A tryptophan, carried on a helix with a glutamine and an arginine, was the most distinctive residue of the site studied on glutathione transferase from Parachela. The site also included other aromatic residues and a run of acidic ones followed by two arginines. The binder was a 72-residue minibinder.

Target sequence: MARYRLLYFKGRARAELVRLIFHAAGEDFDDVQLDDNSWQEIRTNSPTGSLPMLVVDNNEPLTQSMSIARFVAREFGLAGKDNYQMALVDSIADYMNDLMGDIVEVTFEDDARRKRERVRRFNERIMPETVHFVERFIQRYGGNSGYAVGDSLTYADLYIYNTLDQMVLAGIASWNDFQQYPRLNQIVRSIEGTPRFADYLQRRPQATF

Starting binder sequence: SLFEEFLEQLAERFPGYDEEDLEEAKETAKELRDNPEEKEEFAKDNGLKSDQDIIDMLLRRVKRVHFLRVTK

Predicted structure:
């Protein structure tokens, strides 16, 4: 039995960052994908009644996707090299997490009129502001390294990729929409060109969210 | 009716769901079941063509509320 068990529904959304961190580190984990029945059976084991949940050895489960991501990123050396650099990594990751929340709300909007309005507002304001901010962040803290912070891979790079991927999955954007942003595109190319990531990205299940 | 069947389905509790996940859909289903004019307007506003389309939309709404509540 693997030391780490990640529990979530079948999908990417709030669990995929954690999966990307494990794959970036080359570390084994049980990727447990729940349905409604299996969630019903174990939901009282979640301290907050929420998913994703990470079980490490025989410890009580960890909850909150960003807390889980930081835990595994620190465990595997993907969180930044010192306290200040870790704060920069956390800063951009938290920014991307707000965006992930917006993407999930668009994905699951059930009213056709509200969904069209959410997509329109996303494309006209949220996306341009986000991409502009992220490009300037990478320029300022990563320079020409190909990483968002410093000169090495962190979970911030993975979350930038994950969030773009989620926008594409949701039908809000296409990969072509990001080509005009050189630093953003450089991160995407670096992740897709890394053999461990390339293998996982090709093998991962198709998902609707 | 389809609305009655849907309400019976919700009454059996969805595995993994709380009552708060189901509440809005139950109220809407009851209202549309009992008010044909409101049903017609609801369908028009949402681009729906049949009672089954309405039920499918209400089910998606239940799943949305649940997903947003559970996933953090």
């Amino acid at each position: 039995m693997a030391r780490y068990r990640l529990l979530y529904f079948k999908g990417r959304a709030r669990a995929e960052l954690v999966r990307l961190i494990f794959h970036a580190a080359g570390e084994d984990f049980d990727d447990v994908q729940l349905d409604d029945n299996s969630w019903q059976e174990i939901r009282t084991n979640s301290p907050t009644g929420s998913l994703p949940m990470l079980v490490v050895d025989n410890n009580e489960p960890l909850t909150q996707s960003m807390s889980i991501a930081r835990f595994v990123a620190r465990e595997f050396g993907l969180a930044g090299k010192d306290n200040y650099q870790m704060a920069l990594v956390d800063s951009i990751a938290d920014y991307m997490n707000d965006l992930m929340g917006d993407i999930v709300e668009v994905t699951f909007e059930d009213d056709a009129r509200r969904k069209r309005e959410r997509v329109r507002r996303f494309n006209e304001r949220i996306m341009p502001e986000t991409v502009h901010f992220v490009e300037r962040f990478i320029q300022r803290y990563g320079g020409n390294s190909g990483y968002a912070v410093g000169d090495s891979l962190t979970y911030a790079d993975l979350y930038i990729y994950n969030t773009l991927d989620q926008m594409v999955l949701a039908g809000i954007a296409s990969w072509n929409d990001f080509q005009q942003y050189p630093r953003l595109n450089q991160i995407v190319r670096s992740i897709e060109g890394t053999p461990r990531f390339a293998d996982y990205l090709q093998r991962r299940p198709q998902a609707t969210f | 009716s389809l609305f009655e069947e849907f309400l019976e389905q919700l009454a059996e509790r969805f595995p993994g769901y709380d009552e708060e996940d189901l509440e809005e859909a139950k109220e809407t289903a009851k209202e549309l079941r009992d008010n044909p004019e409101e049903k017609e307007e609801f369908a028009k506003d949402n681009g729906l063509k049949s009672d089954q389309d309405i039920i499918d939309m209400l089910l998606r709404r239940v799943k949305r509320v649940h997903f947003l509540r559970v996933t953090k």

All structures and effects described here were predicted by a structural model and, although plausible, remain unverified by experiment. Each variant was made from the best design so far, called the parent, and compared with it.

## Variant 1: K72Q

Carrying K72Q, the binder was predicted to be no different in strength from the parent. The binder's terminal Lys72 lay against the target's Ser50 and hydrogen bonded through its backbone to the target's Leu51 and Ser65. Glutamine preserved all of this, which suggested that the main chain mattered more here than the charge. The mutation was not retained.

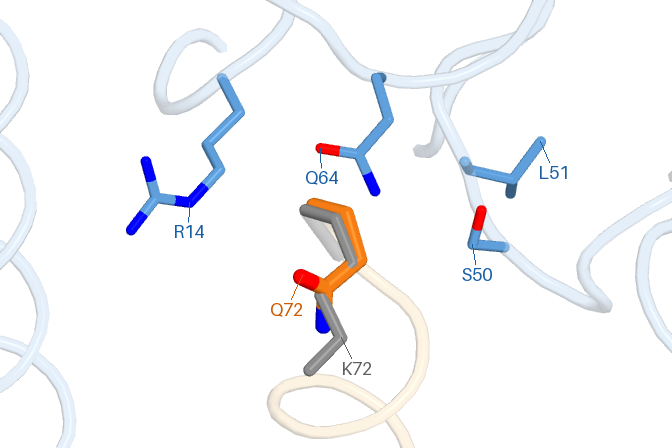
K72Q, with the old side chain in gray, the new one in orange and the target's Arg14, Ser50, Leu51 and Gln64 in blue. Each close-up shows one of several predicted models, with close polar atoms joined by dashes; only those that persist from model to model count as bonds in the text.

## Variant 2: R64Q

What R64Q did, in the model, was leave binding as it was. Arg64, in the binder's fourth helix, rested against the target's Phe108 and hydrogen bonded to its backbone, but also lay near the like charge of the target's Arg118. Glutamine kept the packing while shedding both the bond and the possible repulsion, changes that may have offset each other. The parent stood.

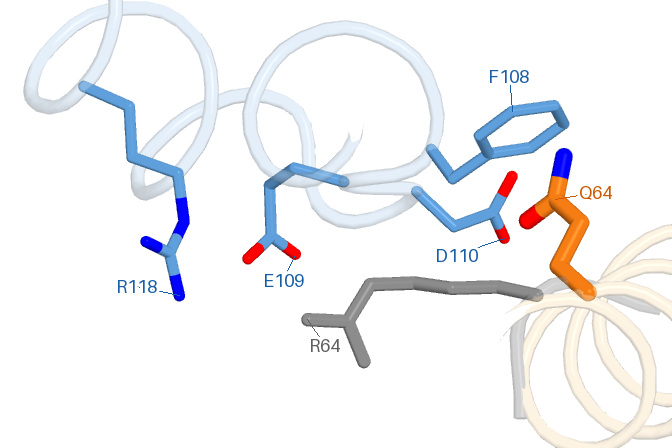
R64Q beside the target's Phe108, Glu109, Asp110 and Arg118.

## Variant 3: R69K

The R69K variant had weaker predicted binding than the parent and was set aside. Arg69, in the same helix, sat close to the target's Arg43, an apparently unfavorable pairing, whereas lysine made no stable contact with the target. The binder's Pro15 and Gly16 lost contacts too, but they had done so in both neutral variants. The contacts therefore did not explain the decline.

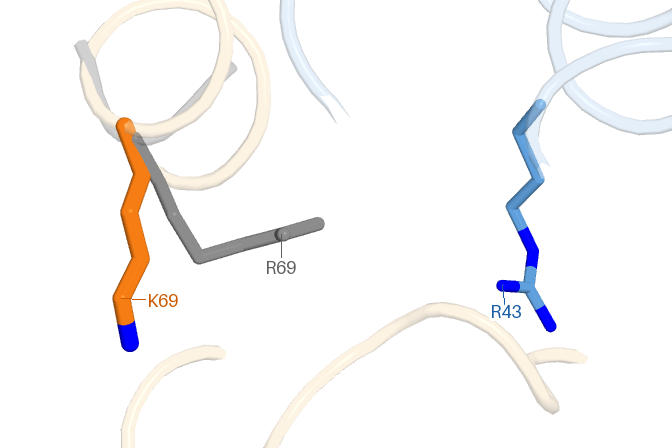
R69K and the target's Arg43.

## Variant 4: R64K

Upon R64K, the complex was predicted to form as readily as before. Lysine reproduced arginine's packing and hydrogen bond with the target's Phe108 and added a salt bridge to the target's Asp110. Although a positive charge suited this acidic neighbor, the new pairing brought no evident benefit, and the mutation was not kept.

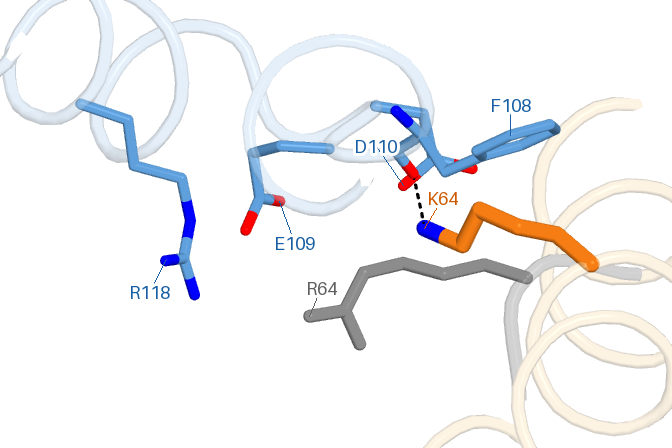
R64K with the target's Phe108, Glu109, Asp110 and Arg118.

## Variant 5: V70K

With V70K, the binder was probably weaker than the parent, according to the model. Val70, at the end of the binder's fourth helix, nestled among the target's Phe9, Trp39, Ser50 and Leu51. Lysine retained the backbone hydrogen bond to Leu51, but of that packing only Phe9 remained. A long, charged side chain seemed ill suited to this largely nonpolar pocket, and valine stayed.

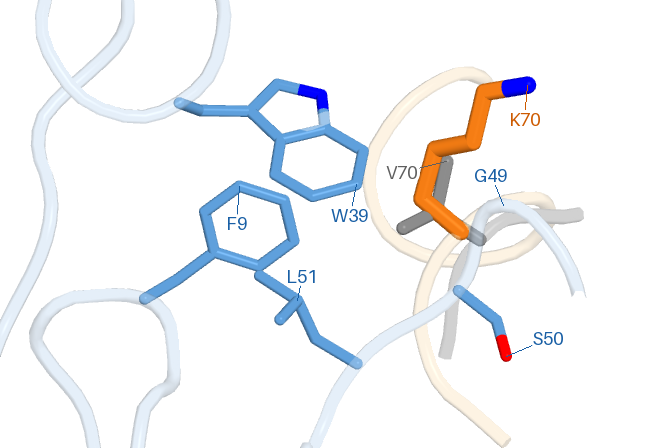
V70K among the target's Phe9, Trp39, Gly49, Ser50 and Leu51.

## Variant 6: R69L

The effect of R69L was to reduce predicted binding. Leucine removed the positive charge near the target's Arg43 altogether, yet formed no lasting contact of its own. Since lysine had also fared worse, arginine may have supported the binder's own conformation, although the contacts could not establish this. Arg69 was kept.

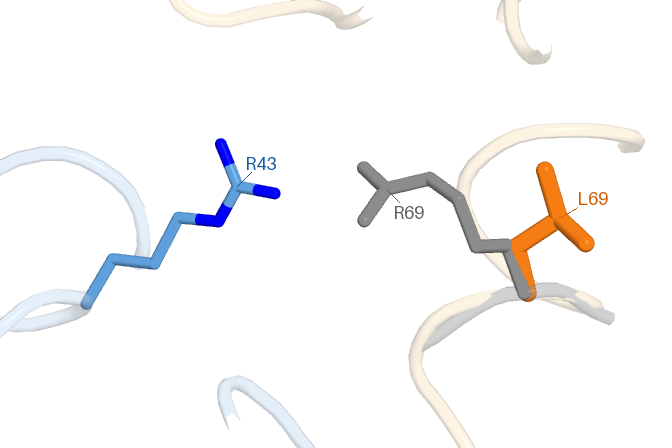
R69L near the target's Arg43.

## Variant 7: Y17L

For Y17L, computed binding was weaker than the parent's, and the mutation was discarded. Tyr17, in the loop after the binder's first helix, only grazed the target's Asp36, Gln40 and Arg43. Leucine made no persistent contact, and the adjacent Gly16 lost its backbone hydrogen bonds to the target's Trp39, Gln40 and Arg43. The aromatic ring and its hydroxyl may have helped hold the loop against this polar surface.

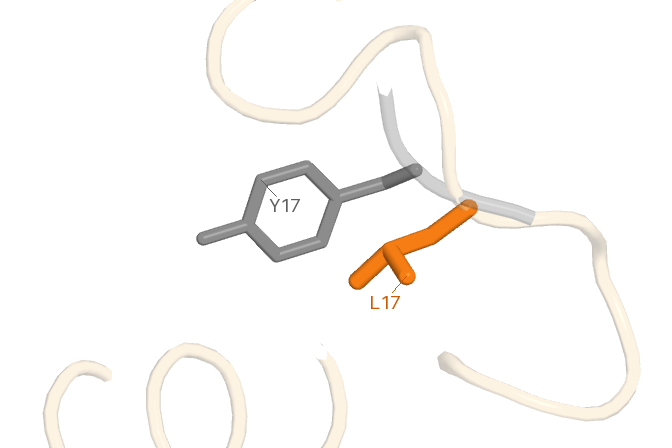
Y17L, with the old binder superimposed on the new pose and no target residue close enough to be drawn.

## Variant 8: V70N

After V70N, the complex was expected to form less readily. Asparagine still touched the target's Phe9 and Trp39, kept the backbone bond to Leu51 and gained a hydrogen bond to Arg43. Like lysine, however, it gave up the packing against Ser50 and Leu51, for which a polar bond was apparently poor compensation. The parent was unchanged.

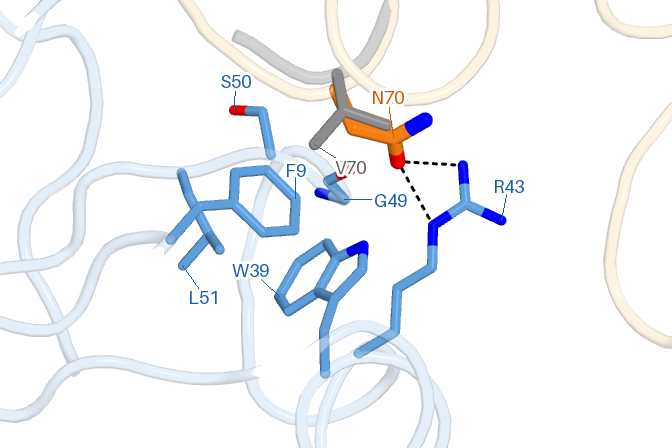
V70N with the target's Phe9, Trp39, Arg43, Gly49, Ser50 and Leu51.

## Variant 9: R64E

Bearing R64E, the binder was predicted to match the parent in strength. Glutamate lost the hydrogen bond to the target's Phe108 and placed a negative charge near the target's Asp110, but still leaned on Phe108. That even a charge reversal was tolerated suggested that charge counted for little here. It was not carried forward.

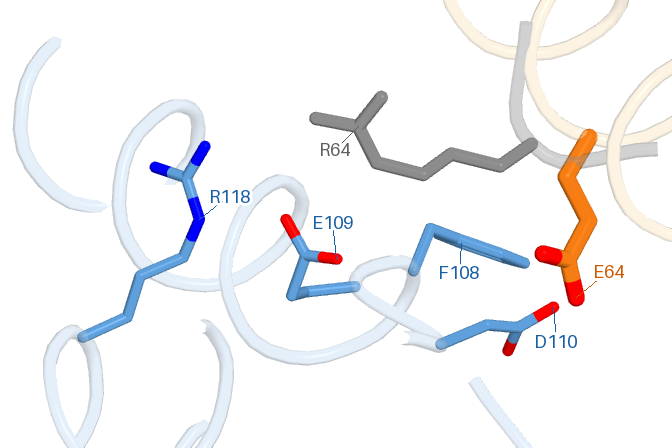
R64E beside the target's Phe108, Glu109, Asp110 and Arg118.

## Variant 10: R64M

R64M essentially left modelled binding where it was, and arginine remained. Methionine could not replace the hydrogen bond but maintained contact with the target's Phe108. Every side chain tried at this position shared that contact, so a flexible chain of sufficient reach appeared to be enough.

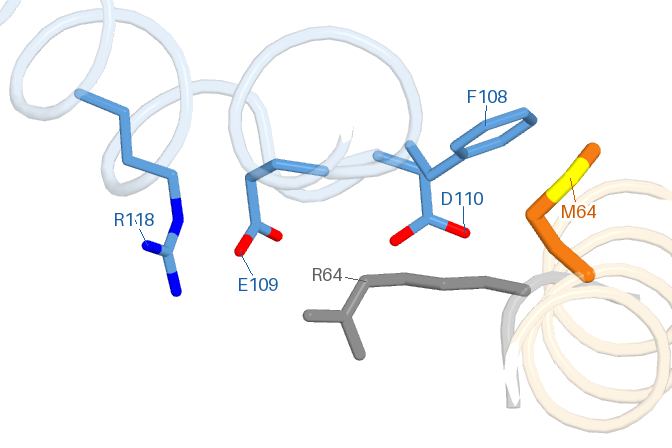
R64M and the target's Phe108, Glu109, Asp110 and Arg118.

## Variant 11: E23D

The predicted binding of the E23D variant was stronger than that of the parent. Neither glutamate nor the shorter aspartate, in the binder's second helix, made steady contact with the target. Elsewhere, the binder's Tyr17 gained a hydrogen bond to the target's Asp36 and settled against Gln40, while the binder's Asp45 formed a salt bridge with the target's Arg113. Some of these contacts had also arisen in unimproved variants, so the cause was uncertain and probably indirect. This variant became the parent.

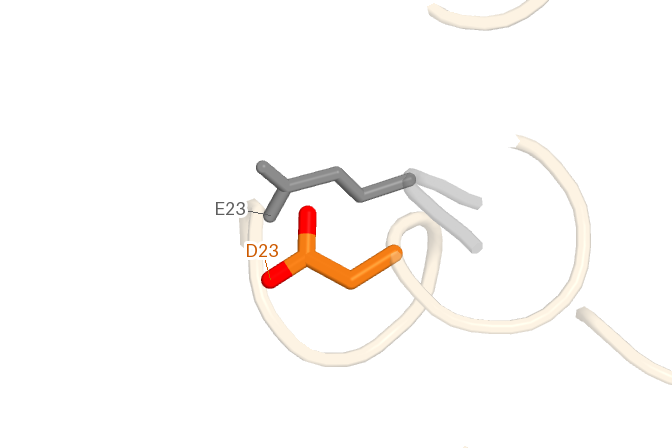
E23D, with no target residue near enough to be drawn.

## Variant 12: Q9N, D45R and T71S

Upon Q9N, D45R and T71S together, the complex was predicted to form more readily. Position 9, in the binder's first helix, had no stable target contact before or after. In the third helix, Arg45 exchanged aspartate's salt bridge with the target's Arg113 for one with Asp111, and lay along Arg113 despite their like charges. Near the C terminus, Ser71 gave up threonine's contact with the target's Phe9 but stayed against Tyr8 and gained a hydrogen bond to it.

The binder's Glu41 now paired with the target's Arg113, its Asn46 bonded to Asp111 and its Phe67 reached Tyr8, whereas its Arg64 lost hold of Asp110. Better polar complementarity was a plausible explanation, but no single mutation could be credited. All three were carried forward.

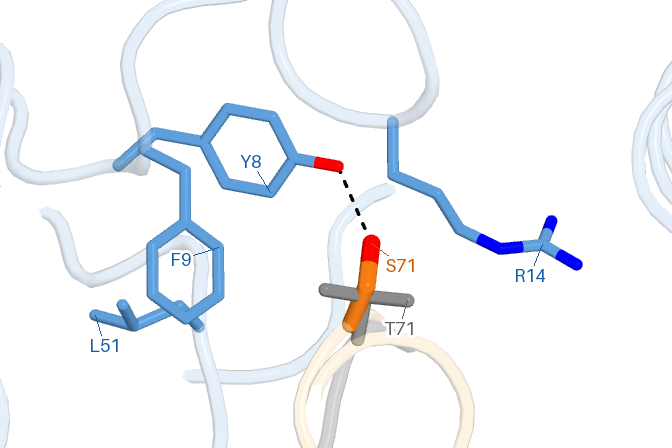
T71S with the target's Tyr8, Phe9, Arg14 and Leu51.

## Variant 13: V70L

Carrying V70L, the binder was predicted to be weaker than the new parent. Leucine preserved valine's contacts with the target's Phe9 and Trp39 and the backbone bond to Leu51, but it too lost the packing against Ser50 and Leu51. Hydrophobicity alone thus seemed insufficient, and the pocket appeared to favor valine's compact, beta-branched shape. The mutation was dropped.

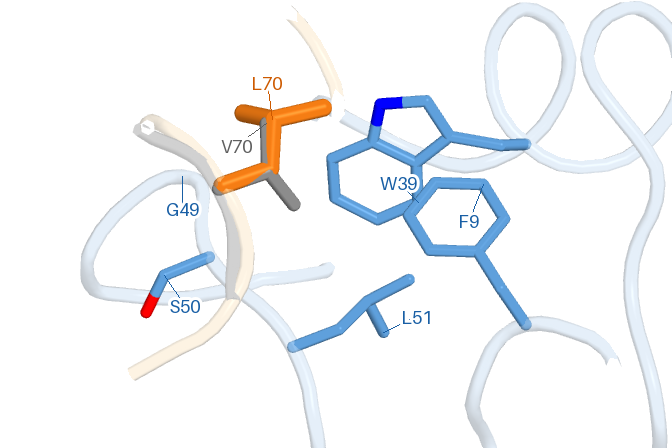
V70L among the target's Phe9, Trp39, Gly49, Ser50 and Leu51.

## Variant 14: R45Y, F67M and S71E

What R45Y, F67M and S71E did in combination was reduce predicted binding greatly. Tyr45 still lay against the target's Arg113 but lacked the salt bridge to Asp111, and the binder's Asn46 also lost its bond to that residue. In the fourth helix, Phe67 had touched the target's Tyr8, Phe9, Phe108 and Phe209, and methionine no longer reached Tyr8. Glu71 kept serine's contacts with Tyr8 and added a salt bridge, a hydrogen bond and packing with the target's Arg14.

Losing the aromatic ring or the grip on Asp111 may have outweighed those gains, or the larger glutamate may have carried its own cost. The effects could not be separated, and none of the mutations was kept.

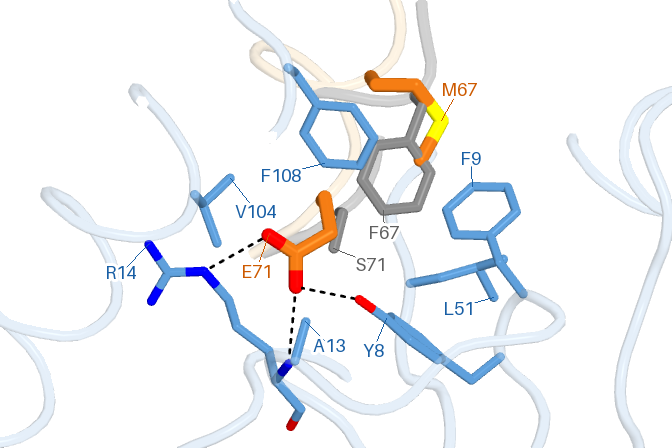
S71E and F67M with the target's Tyr8, Phe9, Ala13, Arg14, Leu51, Val104 and Phe108.

## Variant 15: V65D

In the V65D variant, computed binding was stronger than in the parent. Position 65, in the binder's fourth helix, made no steady target contact as valine or aspartate. The neighboring Arg64, however, regained its hydrogen bond to the backbone of the target's Phe108 and its salt bridge to Asp110. Aspartate may have adjusted how the helix sat, although the earlier tolerance at position 64 cautioned against crediting those bonds alone. The mutation was retained.

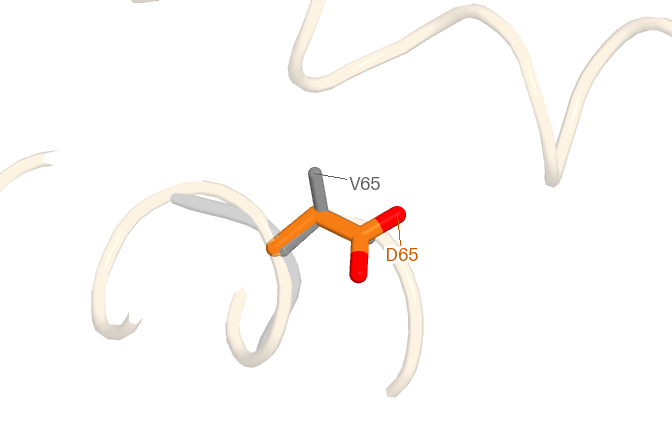
V65D, with no target residue close enough to be drawn.

## The resulting design and the preferences of the site

The best design combined Q9N, E23D, D45R, V65D and T71S. Its predicted binding was far stronger than that of the starting design, and its interface was modelled with confidence.

Final binder sequence: SLFEEFLENLAERFPGYDEEDLDEAKETAKELRDNPEEKEEFAKRNGLKSDQDIIDMLLRRVKRDHFLRVSK

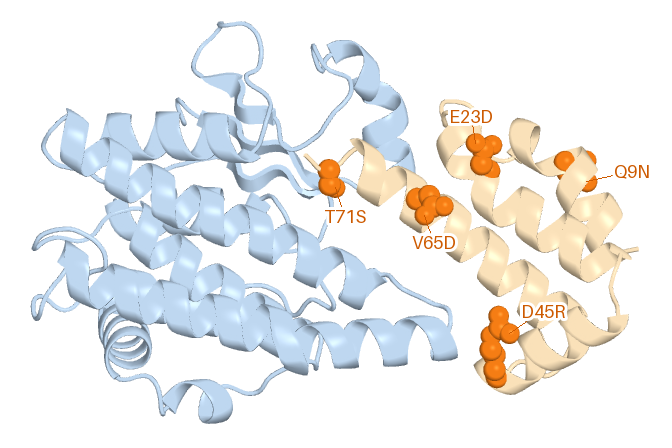
The final complex, with the target in pale blue, the binder in pale orange and the side chains that differ from the start as orange spheres.

The predictions favored a binder anchored by its C-terminal segment. Position 70 called for a compact valine against the target's Phe9, Trp39, Ser50 and Leu51, with the backbone at positions 70 and 72 bonded to Leu51. Phenylalanine at 67 fitted the target's aromatic cluster and serine at 71 bonded to Tyr8, although neither was tested alone. Position 64 accepted varied side chains that reached Phe108, and position 72 accepted glutamine as well as lysine.

Around this anchor, the predictions favored tyrosine at 17 against the target's Asp36 and Gln40, and aspartates at 23 and 65, outside direct contact. The best design also met the target's Asp110 and Asp111 with Arg61, Arg64, Arg45 and Asn46, and its Arg114 with Glu24. The changes to avoid were longer or polar side chains at 70, leucine at 17, lysine or leucine at 69, and the combination of R45Y, F67M and S71E.